Scientist: The target is an acyl carrier protein from Streptomyces: MLVSYQTLAGYVSYHFGIEAETLRPDLTFEDLEMDSLALMELVVVIESETGIQIPDDAGEIGPHTTLAEAAAAVSRIAECAAR

The starting nanobody, numbered sequentially along its chain, is: DVQLVESGGGLVQAGGSLRLSCAASGFTFDEAIMYWGRQAPGKGREWVSGIVVRSGFKAYASSVKGRFTISRDNAKNTLYLQMNNLKPEDTALYYCVKLDFVRNPVTGGLDRYYYWGQGTQVTVSS

A model of the two together, with the target as the first chain:
């Protein structure tokens, strides 16, 4: 299952109250002022919406990760799990 | 009936350590999203740390990162907070918290719902 940038940006906008117009693929979670607690909640939202289980060692999703990189990382996890 | 019972608080000198425990019941612990929160005298509540129990994915507020460690024991349905290098500003009532995301049938999104324990007092003297 592929998680697009647009899908991820929608979760961020809805759950954290960030205007969709301000989101861009090259923004980091730190740029959005999302701390590690917010990132953990985002991971749970992704898992709840998509059914993808994100392991605790998915270090590619952190404060310095861009929205585009996070979408790609989740999509890679989904492709590895889909067999 | 969700029940969250905190223990392990007390009086400690600055630089000291404490380990808090939260005995959980009334839900499937290994599917839970759990937090420690705190409230200092005359202040609002703040989040301290969180964990996705199934995966072990952990998060910390910047004020405690590197000093506090969240963990759990699934066999005992127990959440822990190891607090090292305690400072007077860590003085607070510490709460164990369970987060549920509940589907909003009107919006289709997920809404947050929290269950709070009664808290355990941590007092750090200088």
């Amino acid at each position: 299952m592929l998680v697009s940038y647009q899908t991820l940006a929608g979760y961020v906008s809805y759950h954290f109250g960030i205007e969709a117009e301000t989101l861009r693929p090259d923004l980091t979670f730190e740029d959005l002022e999302m701390d590690s607690l917010a990132l953990m909640e985002l991971v749970v939202v992704i898992e709840s919406e998509t059914g993808i289980q994100i392991p605790d060692d998915a270090g590619e999703i952190g404060p310095h990760t861009t929205l585009a990189e996070a979408a790609a990382a989740v999509s890679r996890i989904a492709e590895c799990a889909a067999r | 009936d969700v029940q969250l019972v905190e223990s392990g608080g007390g009086l400690v000198q600055a630089g000291g350590s404490l380990r808090l425990s939260c005995a959980a019941s009334g839900f499937t612990f290994d599917e839970a999203i759990m937090y420690w929160g705190r409230q200092a005298p005359g202040k609002g509540r703040e989040w301290v740390s969180g964990i996705v129990v199934r995966s072990g994915f952990k998060a910390y507020a910047s004020s405690v990162k590197g000093r506090f460690t969240i963990s759990r024991d699934n066999a005992k349905n127990t959440l822990y907070l190891q607090m090292n290098n305690l400072k007077p500003e860590d003085t607070a009532l510490y709460y164990c918290v369970k987060l549920d995301f509940v589907r909003n049938p009107v919006t289709g999104g997920l809404d947050r719902y929290y269950y709070w324990g009664q808290g355990t007092q941590v007092t750090v003297s200088s």

Colleague: All structures and binding changes here come from computer prediction, not from lab measurement.

Scientist: How does the nanobody's Ser55→Lys mutant bind compared with the starting sequence?

Colleague: It is predicted to bind about equally well. Ser55, in CDR2, only grazes target Ile54 and Asp56. Lysine forms a salt bridge with target Glu47 and hydrogen-bonds to the Ile54 backbone, but binder Phe57 loses target Val43, which may offset that. Serine stays.

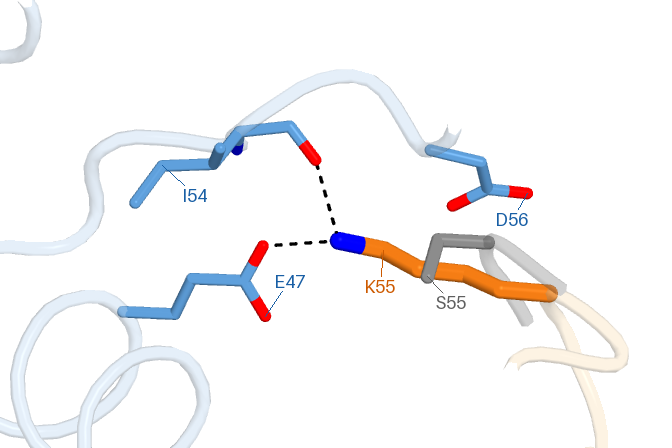
Ser55→Lys beside target Glu47, Ile54 and Asp56, with the old side chain gray, the new one orange and target residues blue. These views use one predicted model apiece and draw its polar contacts as dashes; the description keeps to bonds found in a majority of the models.

Scientist: Is Val52→Ile a downgrade from the parent sequence?

Colleague: No, a predicted upgrade. This CDR2 valine rests against target Met40, while isoleucine also reaches Val43 and Val44. The extra carbon probably fills space over that hydrophobic helical surface. Ile52 joins the parent sequence.

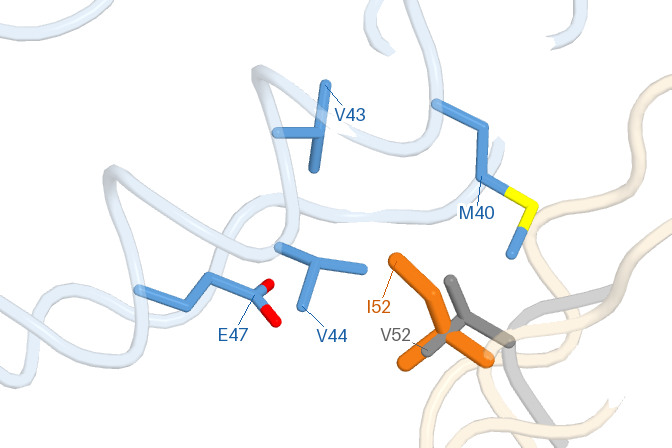
Val52→Ile with target Met40, Val43, Val44 and Glu47.

Scientist: Before I order Gly109→Leu, does it hurt binding?

Colleague: No, it is predicted to be essentially neutral. In CDR3, glycine skims target Tyr14 and Glu49, whereas leucine lies against both and Tyr11. Nearby hydrogen bonds appear, but binder Phe101 loses target Val45. The added contact brings no net gain, so glycine stays.

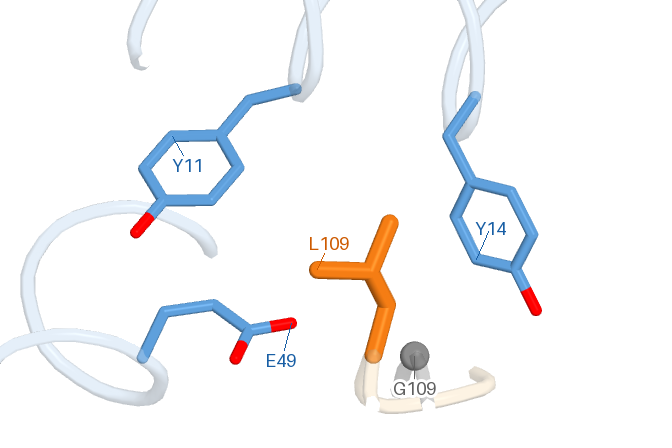
Gly109→Leu with target Tyr11, Tyr14 and Glu49.

Scientist: Does Arg54→Val/Arg103→Asn weaken the interaction?

Colleague: Yes, severely in the prediction. In CDR2, valine keeps little of arginine's contact with target Gln53. In CDR3, neutral asparagine gives up the salt bridge to target Glu49. That lost charge pair is a plausible cause, but this mutant cannot separate the edits. Both are dropped.

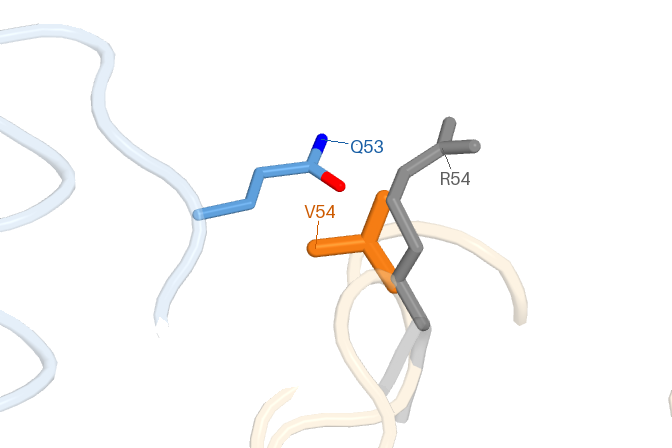
Arg54→Val with target Gln53.

Scientist: Is Thr107→Val an improvement?

Colleague: No, it is modelled as on par. Valine has a similar shape and keeps this CDR3 position against target Tyr14, but cannot hydrogen-bond to it. That bond seems dispensable. Threonine remains.

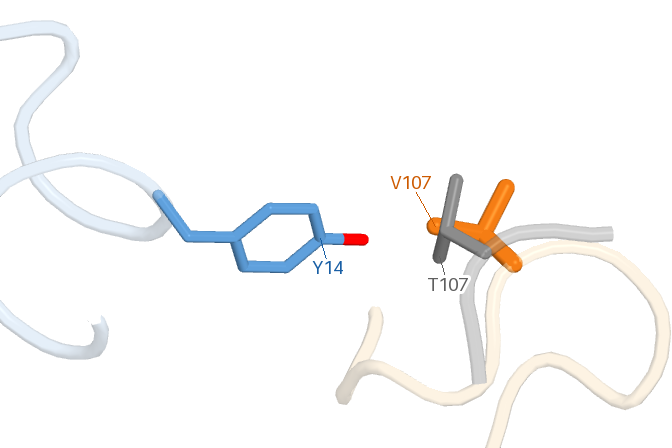
Thr107→Val with target Tyr14.

Scientist: Would Phe101→Gly/Thr107→Ile make the binder better?

Colleague: Probably not; it is predicted to be far worse. In the parent sequence, CDR3's Phe101 covers target Val44, Val45 and Ser48, and Thr107 bonds to target Tyr14. The mutant cannot be placed reliably, so its contacts are unknown. Removing the ring may leave a cavity, though isoleucine could also contribute. Neither is kept.

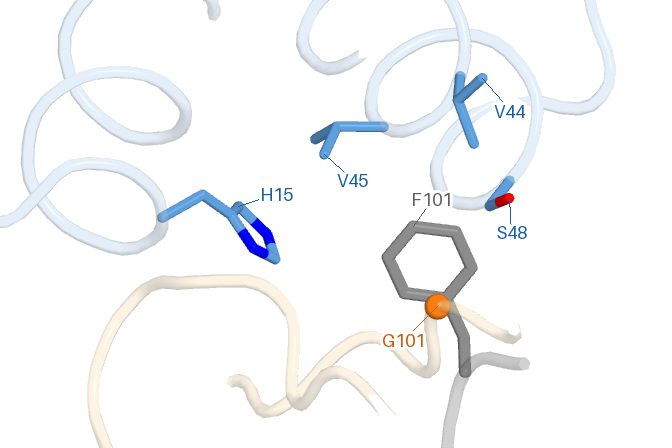
Phe101→Gly laid onto the parent sequence's pose, with target His15, Val44, Val45 and Ser48.

Scientist: How does Val53→Ile/Phe57→Trp compare with the parent sequence?

Colleague: It is predicted to bind more tightly. Both edits are in CDR2, where position 53 makes no lasting target contact either way. Tryptophan keeps phenylalanine's contacts with target Met40, Val43 and Asp56, trading Ala58 for Pro55 and Ile61. Its larger ring plausibly bridges helix and loop better, although the two edits share the result. Both carry forward.

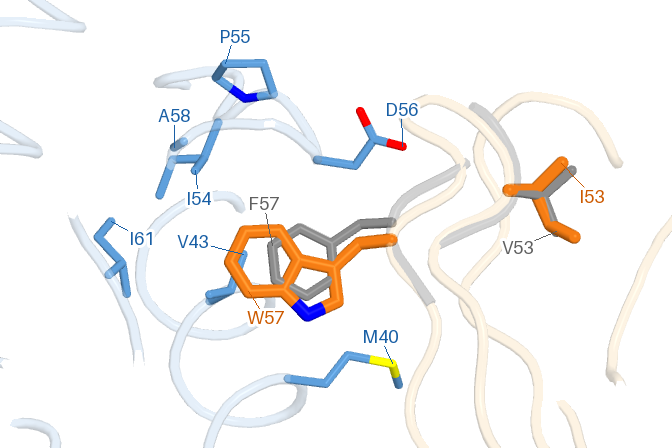
Phe57→Trp and Val53→Ile with target Met40, Val43, Ile54, Pro55, Asp56, Ala58 and Ile61.

Scientist: On this parent sequence, is Ser55→Lys a downgrade?

Colleague: Yes, a predicted downgrade. Where serine hardly reaches the target, lysine forms salt bridges with its Glu47 and Asp56. However, binder Ile52 loses target Val43, and binder Trp57 loses target Pro55 and Ile61. Lysine seems to disturb its neighbors' fit, perhaps costing more now that they have more to lose. Serine stays.

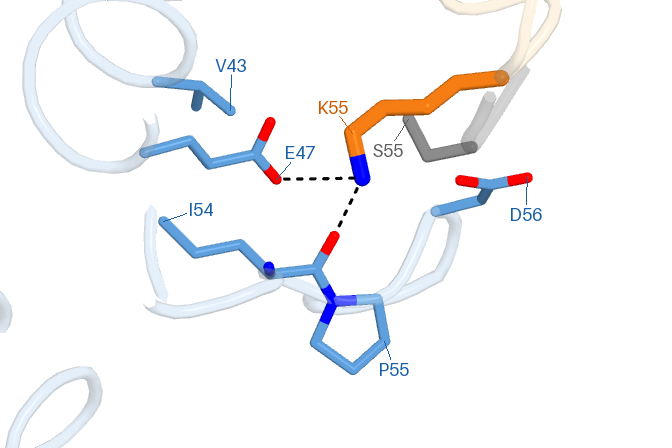
Ser55→Lys with target Val43, Glu47, Ile54, Pro55 and Asp56.

Scientist: Before I order Trp57→Phe, does it hurt binding?

Colleague: Yes, predicted binding suffers. The smaller ring holds target Met40, Val43 and Asp56 but lets go of Pro55 and Ile61. Since Ile53 is still present, this isolates a benefit from tryptophan, probably its reach into the loop. Trp57 is retained.

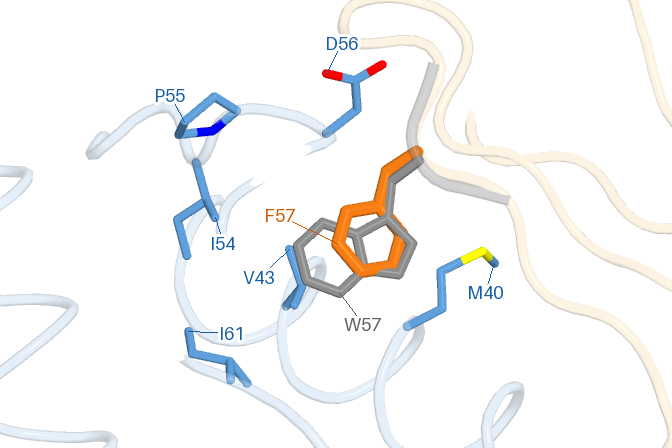
Trp57→Phe with target Met40, Val43, Ile54, Pro55, Asp56 and Ile61.

Scientist: Does Ser55→Lys/Gly109→Leu weaken the interaction?

Colleague: Yes, it is predicted to. Lysine gains the salt bridge to target Glu47, and leucine meets target Tyr11, Tyr14 and Glu49. Yet binder Ile52 and Trp57 shed the same contacts as with lysine alone, suggesting that leucine cannot make up for that disturbance. Neither edit is adopted.

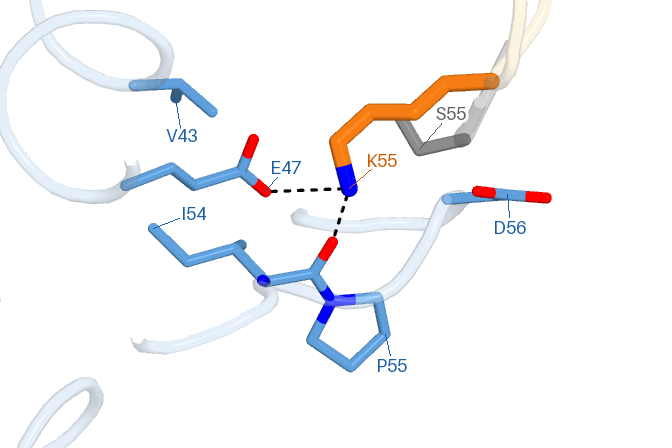
Ser55→Lys with target Val43, Glu47, Ile54, Pro55 and Asp56.

Scientist: Is Leu99→Val/Phe101→Leu an improvement?

Colleague: No, a large predicted step backward. Position 99, in CDR3, has only glancing contact either way. Leu101 keeps target Val44 but exchanges Val45 and Ser48 for Glu41. The nanobody shifts, and its Trp57 loses target Pro55, Asp56 and Ile61. Both edits are discarded.

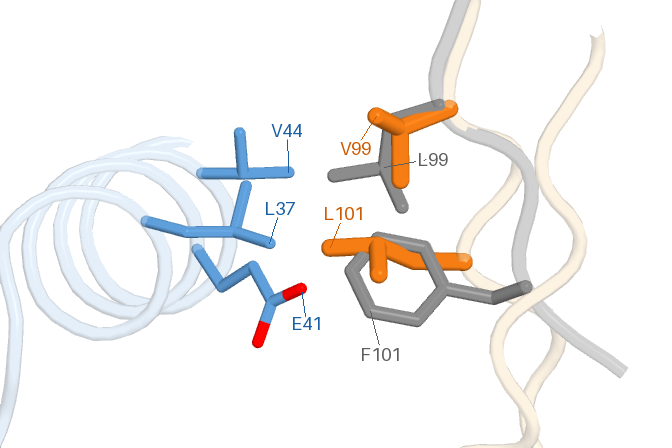
Phe101→Leu and Leu99→Val, with the old binder laid onto the new pose, beside target Leu37, Glu41 and Val44.

Scientist: Would Phe101→Leu alone make the binder better?

Colleague: Probably not; predicted binding is far weaker, so this edit suffices for a large loss. Leucine again sits on target Glu41 and Val44, and binder Trp57 loses target Pro55 and Ile61. With these neighbors, the ring may help seat the whole interface. Phenylalanine stays.

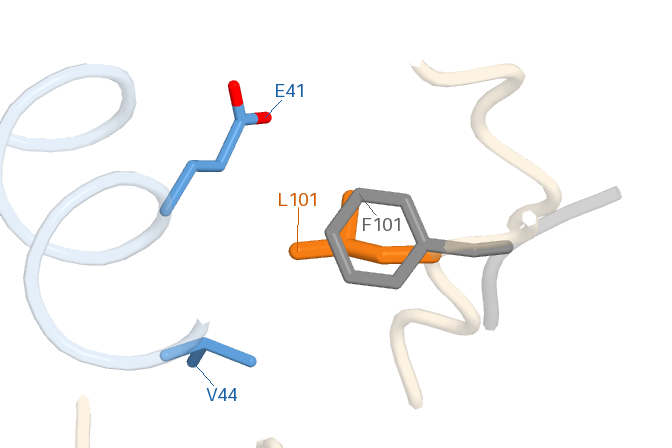
Phe101→Leu, with the old binder laid onto the new pose, beside target Glu41 and Val44.

Scientist: How does Arg103→Gly compare with the parent sequence?

Colleague: It is predicted to bind much more weakly. The salt bridge to target Glu49 disappears and the pose moves, pulling binder Ile52 off target Met40 and binder Trp57 off target Asp56 and Ile61. Arginine probably anchors CDR3, which also fits the earlier asparagine mutant. It is retained.

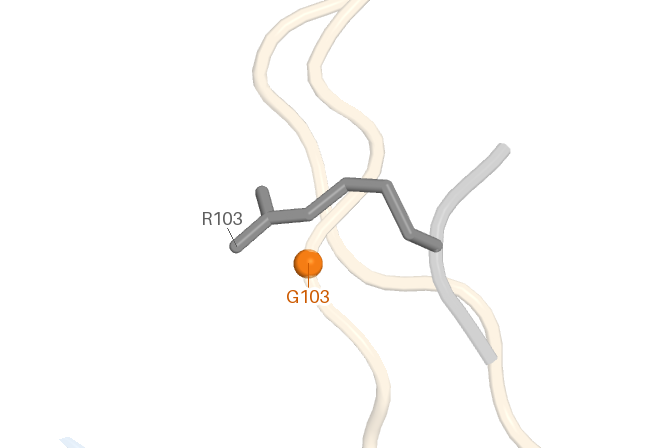
Arg103→Gly, with the old binder laid onto the new pose and no target residue near enough to draw.

Scientist: Is Ile33→Val/Met34→Leu/Phe101→Leu a downgrade?

Colleague: No, a predicted upgrade. In CDR1, position 33 stays against target Val44, and position 34 has no lasting target contact before or after. Leu101 keeps only target Val44, while binder Tyr35 gains a hydrogen bond to target Glu41. Since leucine alone was predicted to be so damaging, one or both CDR1 edits presumably help accommodate it, though the contacts don't show how. All three carry forward.

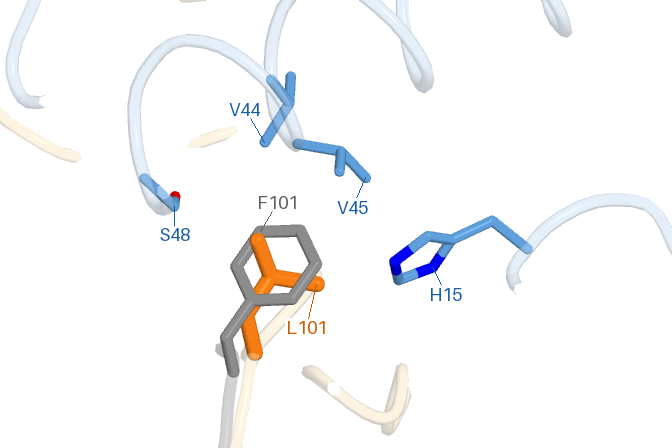
Phe101→Leu with target His15, Val44, Val45 and Ser48.

Scientist: Before I order Leu99→Phe/Arg112→Met, does it hurt binding?

Colleague: Yes, predicted binding suffers. Phe99 makes firmer contact with target Val44. But Met112, also in CDR3, merely leans on target His15, whereas arginine bonds to its backbone and forms a salt bridge with target Glu41. Binder Asp111 also loses its hydrogen bond to target Tyr14. These polar losses may be responsible, though neither edit is isolated. Both are dropped.

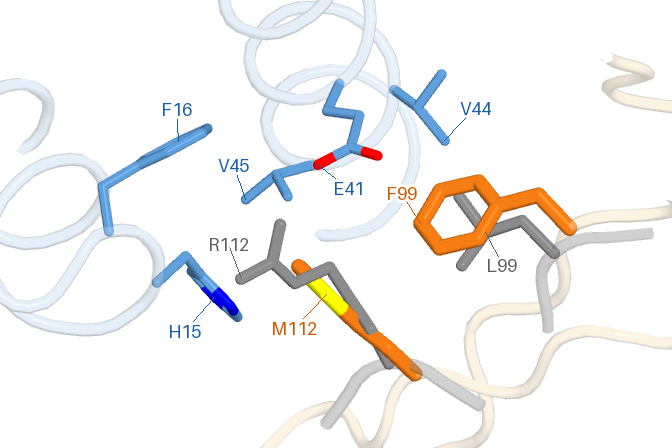
Arg112→Met and Leu99→Phe with target His15, Phe16, Glu41, Val44 and Val45.

Scientist: Does Ile52→Thr/Trp57→Phe/Leu101→Phe weaken the interaction?

Colleague: Yes, greatly in the prediction. Phe101 regains target Val45 and Ser48, but Thr52 and Phe57 each retain only target Met40. CDR2 thus loses much of its hydrophobic coverage, a likely cause, although the blame cannot be divided among the three edits. None is kept.

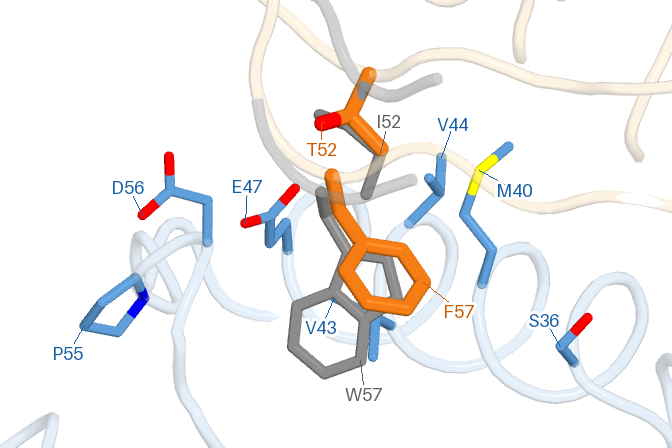
Trp57→Phe and Ile52→Thr with target Ser36, Met40, Val43, Val44, Glu47, Pro55 and Asp56.

Scientist: Is Tyr35→Arg/Ile52→Arg/Arg103→Gly an improvement?

Colleague: No, it is predicted to be far worse. Arg35, in CDR1, forms a salt bridge with target Glu41 but loses Met40. Arg52 pairs with target Glu47 but loses Val43. Gly103 forfeits target Glu49, and binder Trp57 loses much of the target loop. Removing Arg103 was already very costly in an earlier prediction, so we can say only that the new arginines don't rescue it. The parent sequence stands.

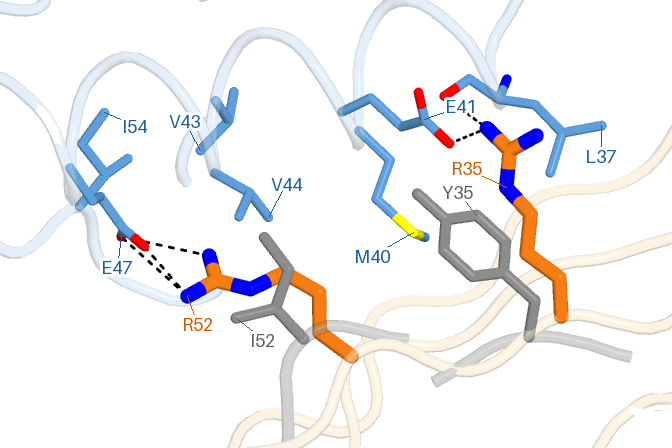
Ile52→Arg and Tyr35→Arg with target Leu37, Met40, Glu41, Val43, Val44, Glu47 and Ile54.

Scientist: Which design comes out best overall?

Colleague: The one carrying Ile33→Val/Met34→Leu/Val52→Ile/Val53→Ile/Phe57→Trp/Phe101→Leu. It has a confidently modelled interface and is predicted to bind far better than the start.

Its sequence is: DVQLVESGGGLVQAGGSLRLSCAASGFTFDEAVLYWGRQAPGKGREWVSGIIIRSGWKAYASSVKGRFTISRDNAKNTLYLQMNNLKPEDTALYYCVKLDLVRNPVTGGLDRYYYWGQGTQVTVSS

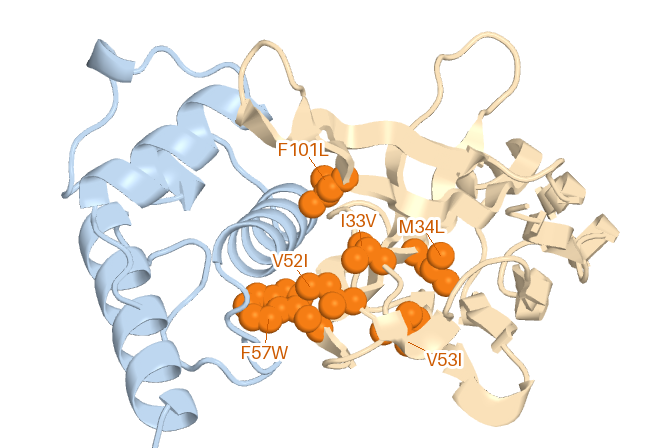
The final complex, with the target pale blue, the binder pale orange and side chains that differ from the start as orange spheres.

Scientist: What does this target want from a binder?

Colleague: The predictions favor hydrophobic coverage of its helix around Met40, Val43 and Val44. Binder position 52 suits isoleucine, and position 57 suits tryptophan, which extends to the target loop at Pro55 and Ile61. Position 101 seems to need a bulky hydrophobic side chain matched to its neighbors, with leucine favored only alongside Val33 and Leu34.

Around that core, they favor binder Arg103 paired with target Glu49 and, less certainly, binder Arg112 and Tyr35 bonding to target Glu41. Extra bulk at binder position 109 and the hydroxyl at 107 seem to matter little. The predictions argue against removing Arg103, shrinking Trp57, introducing Leu101 alone, or placing lysine at 55, where new salt bridges come at the expense of hydrophobic contacts.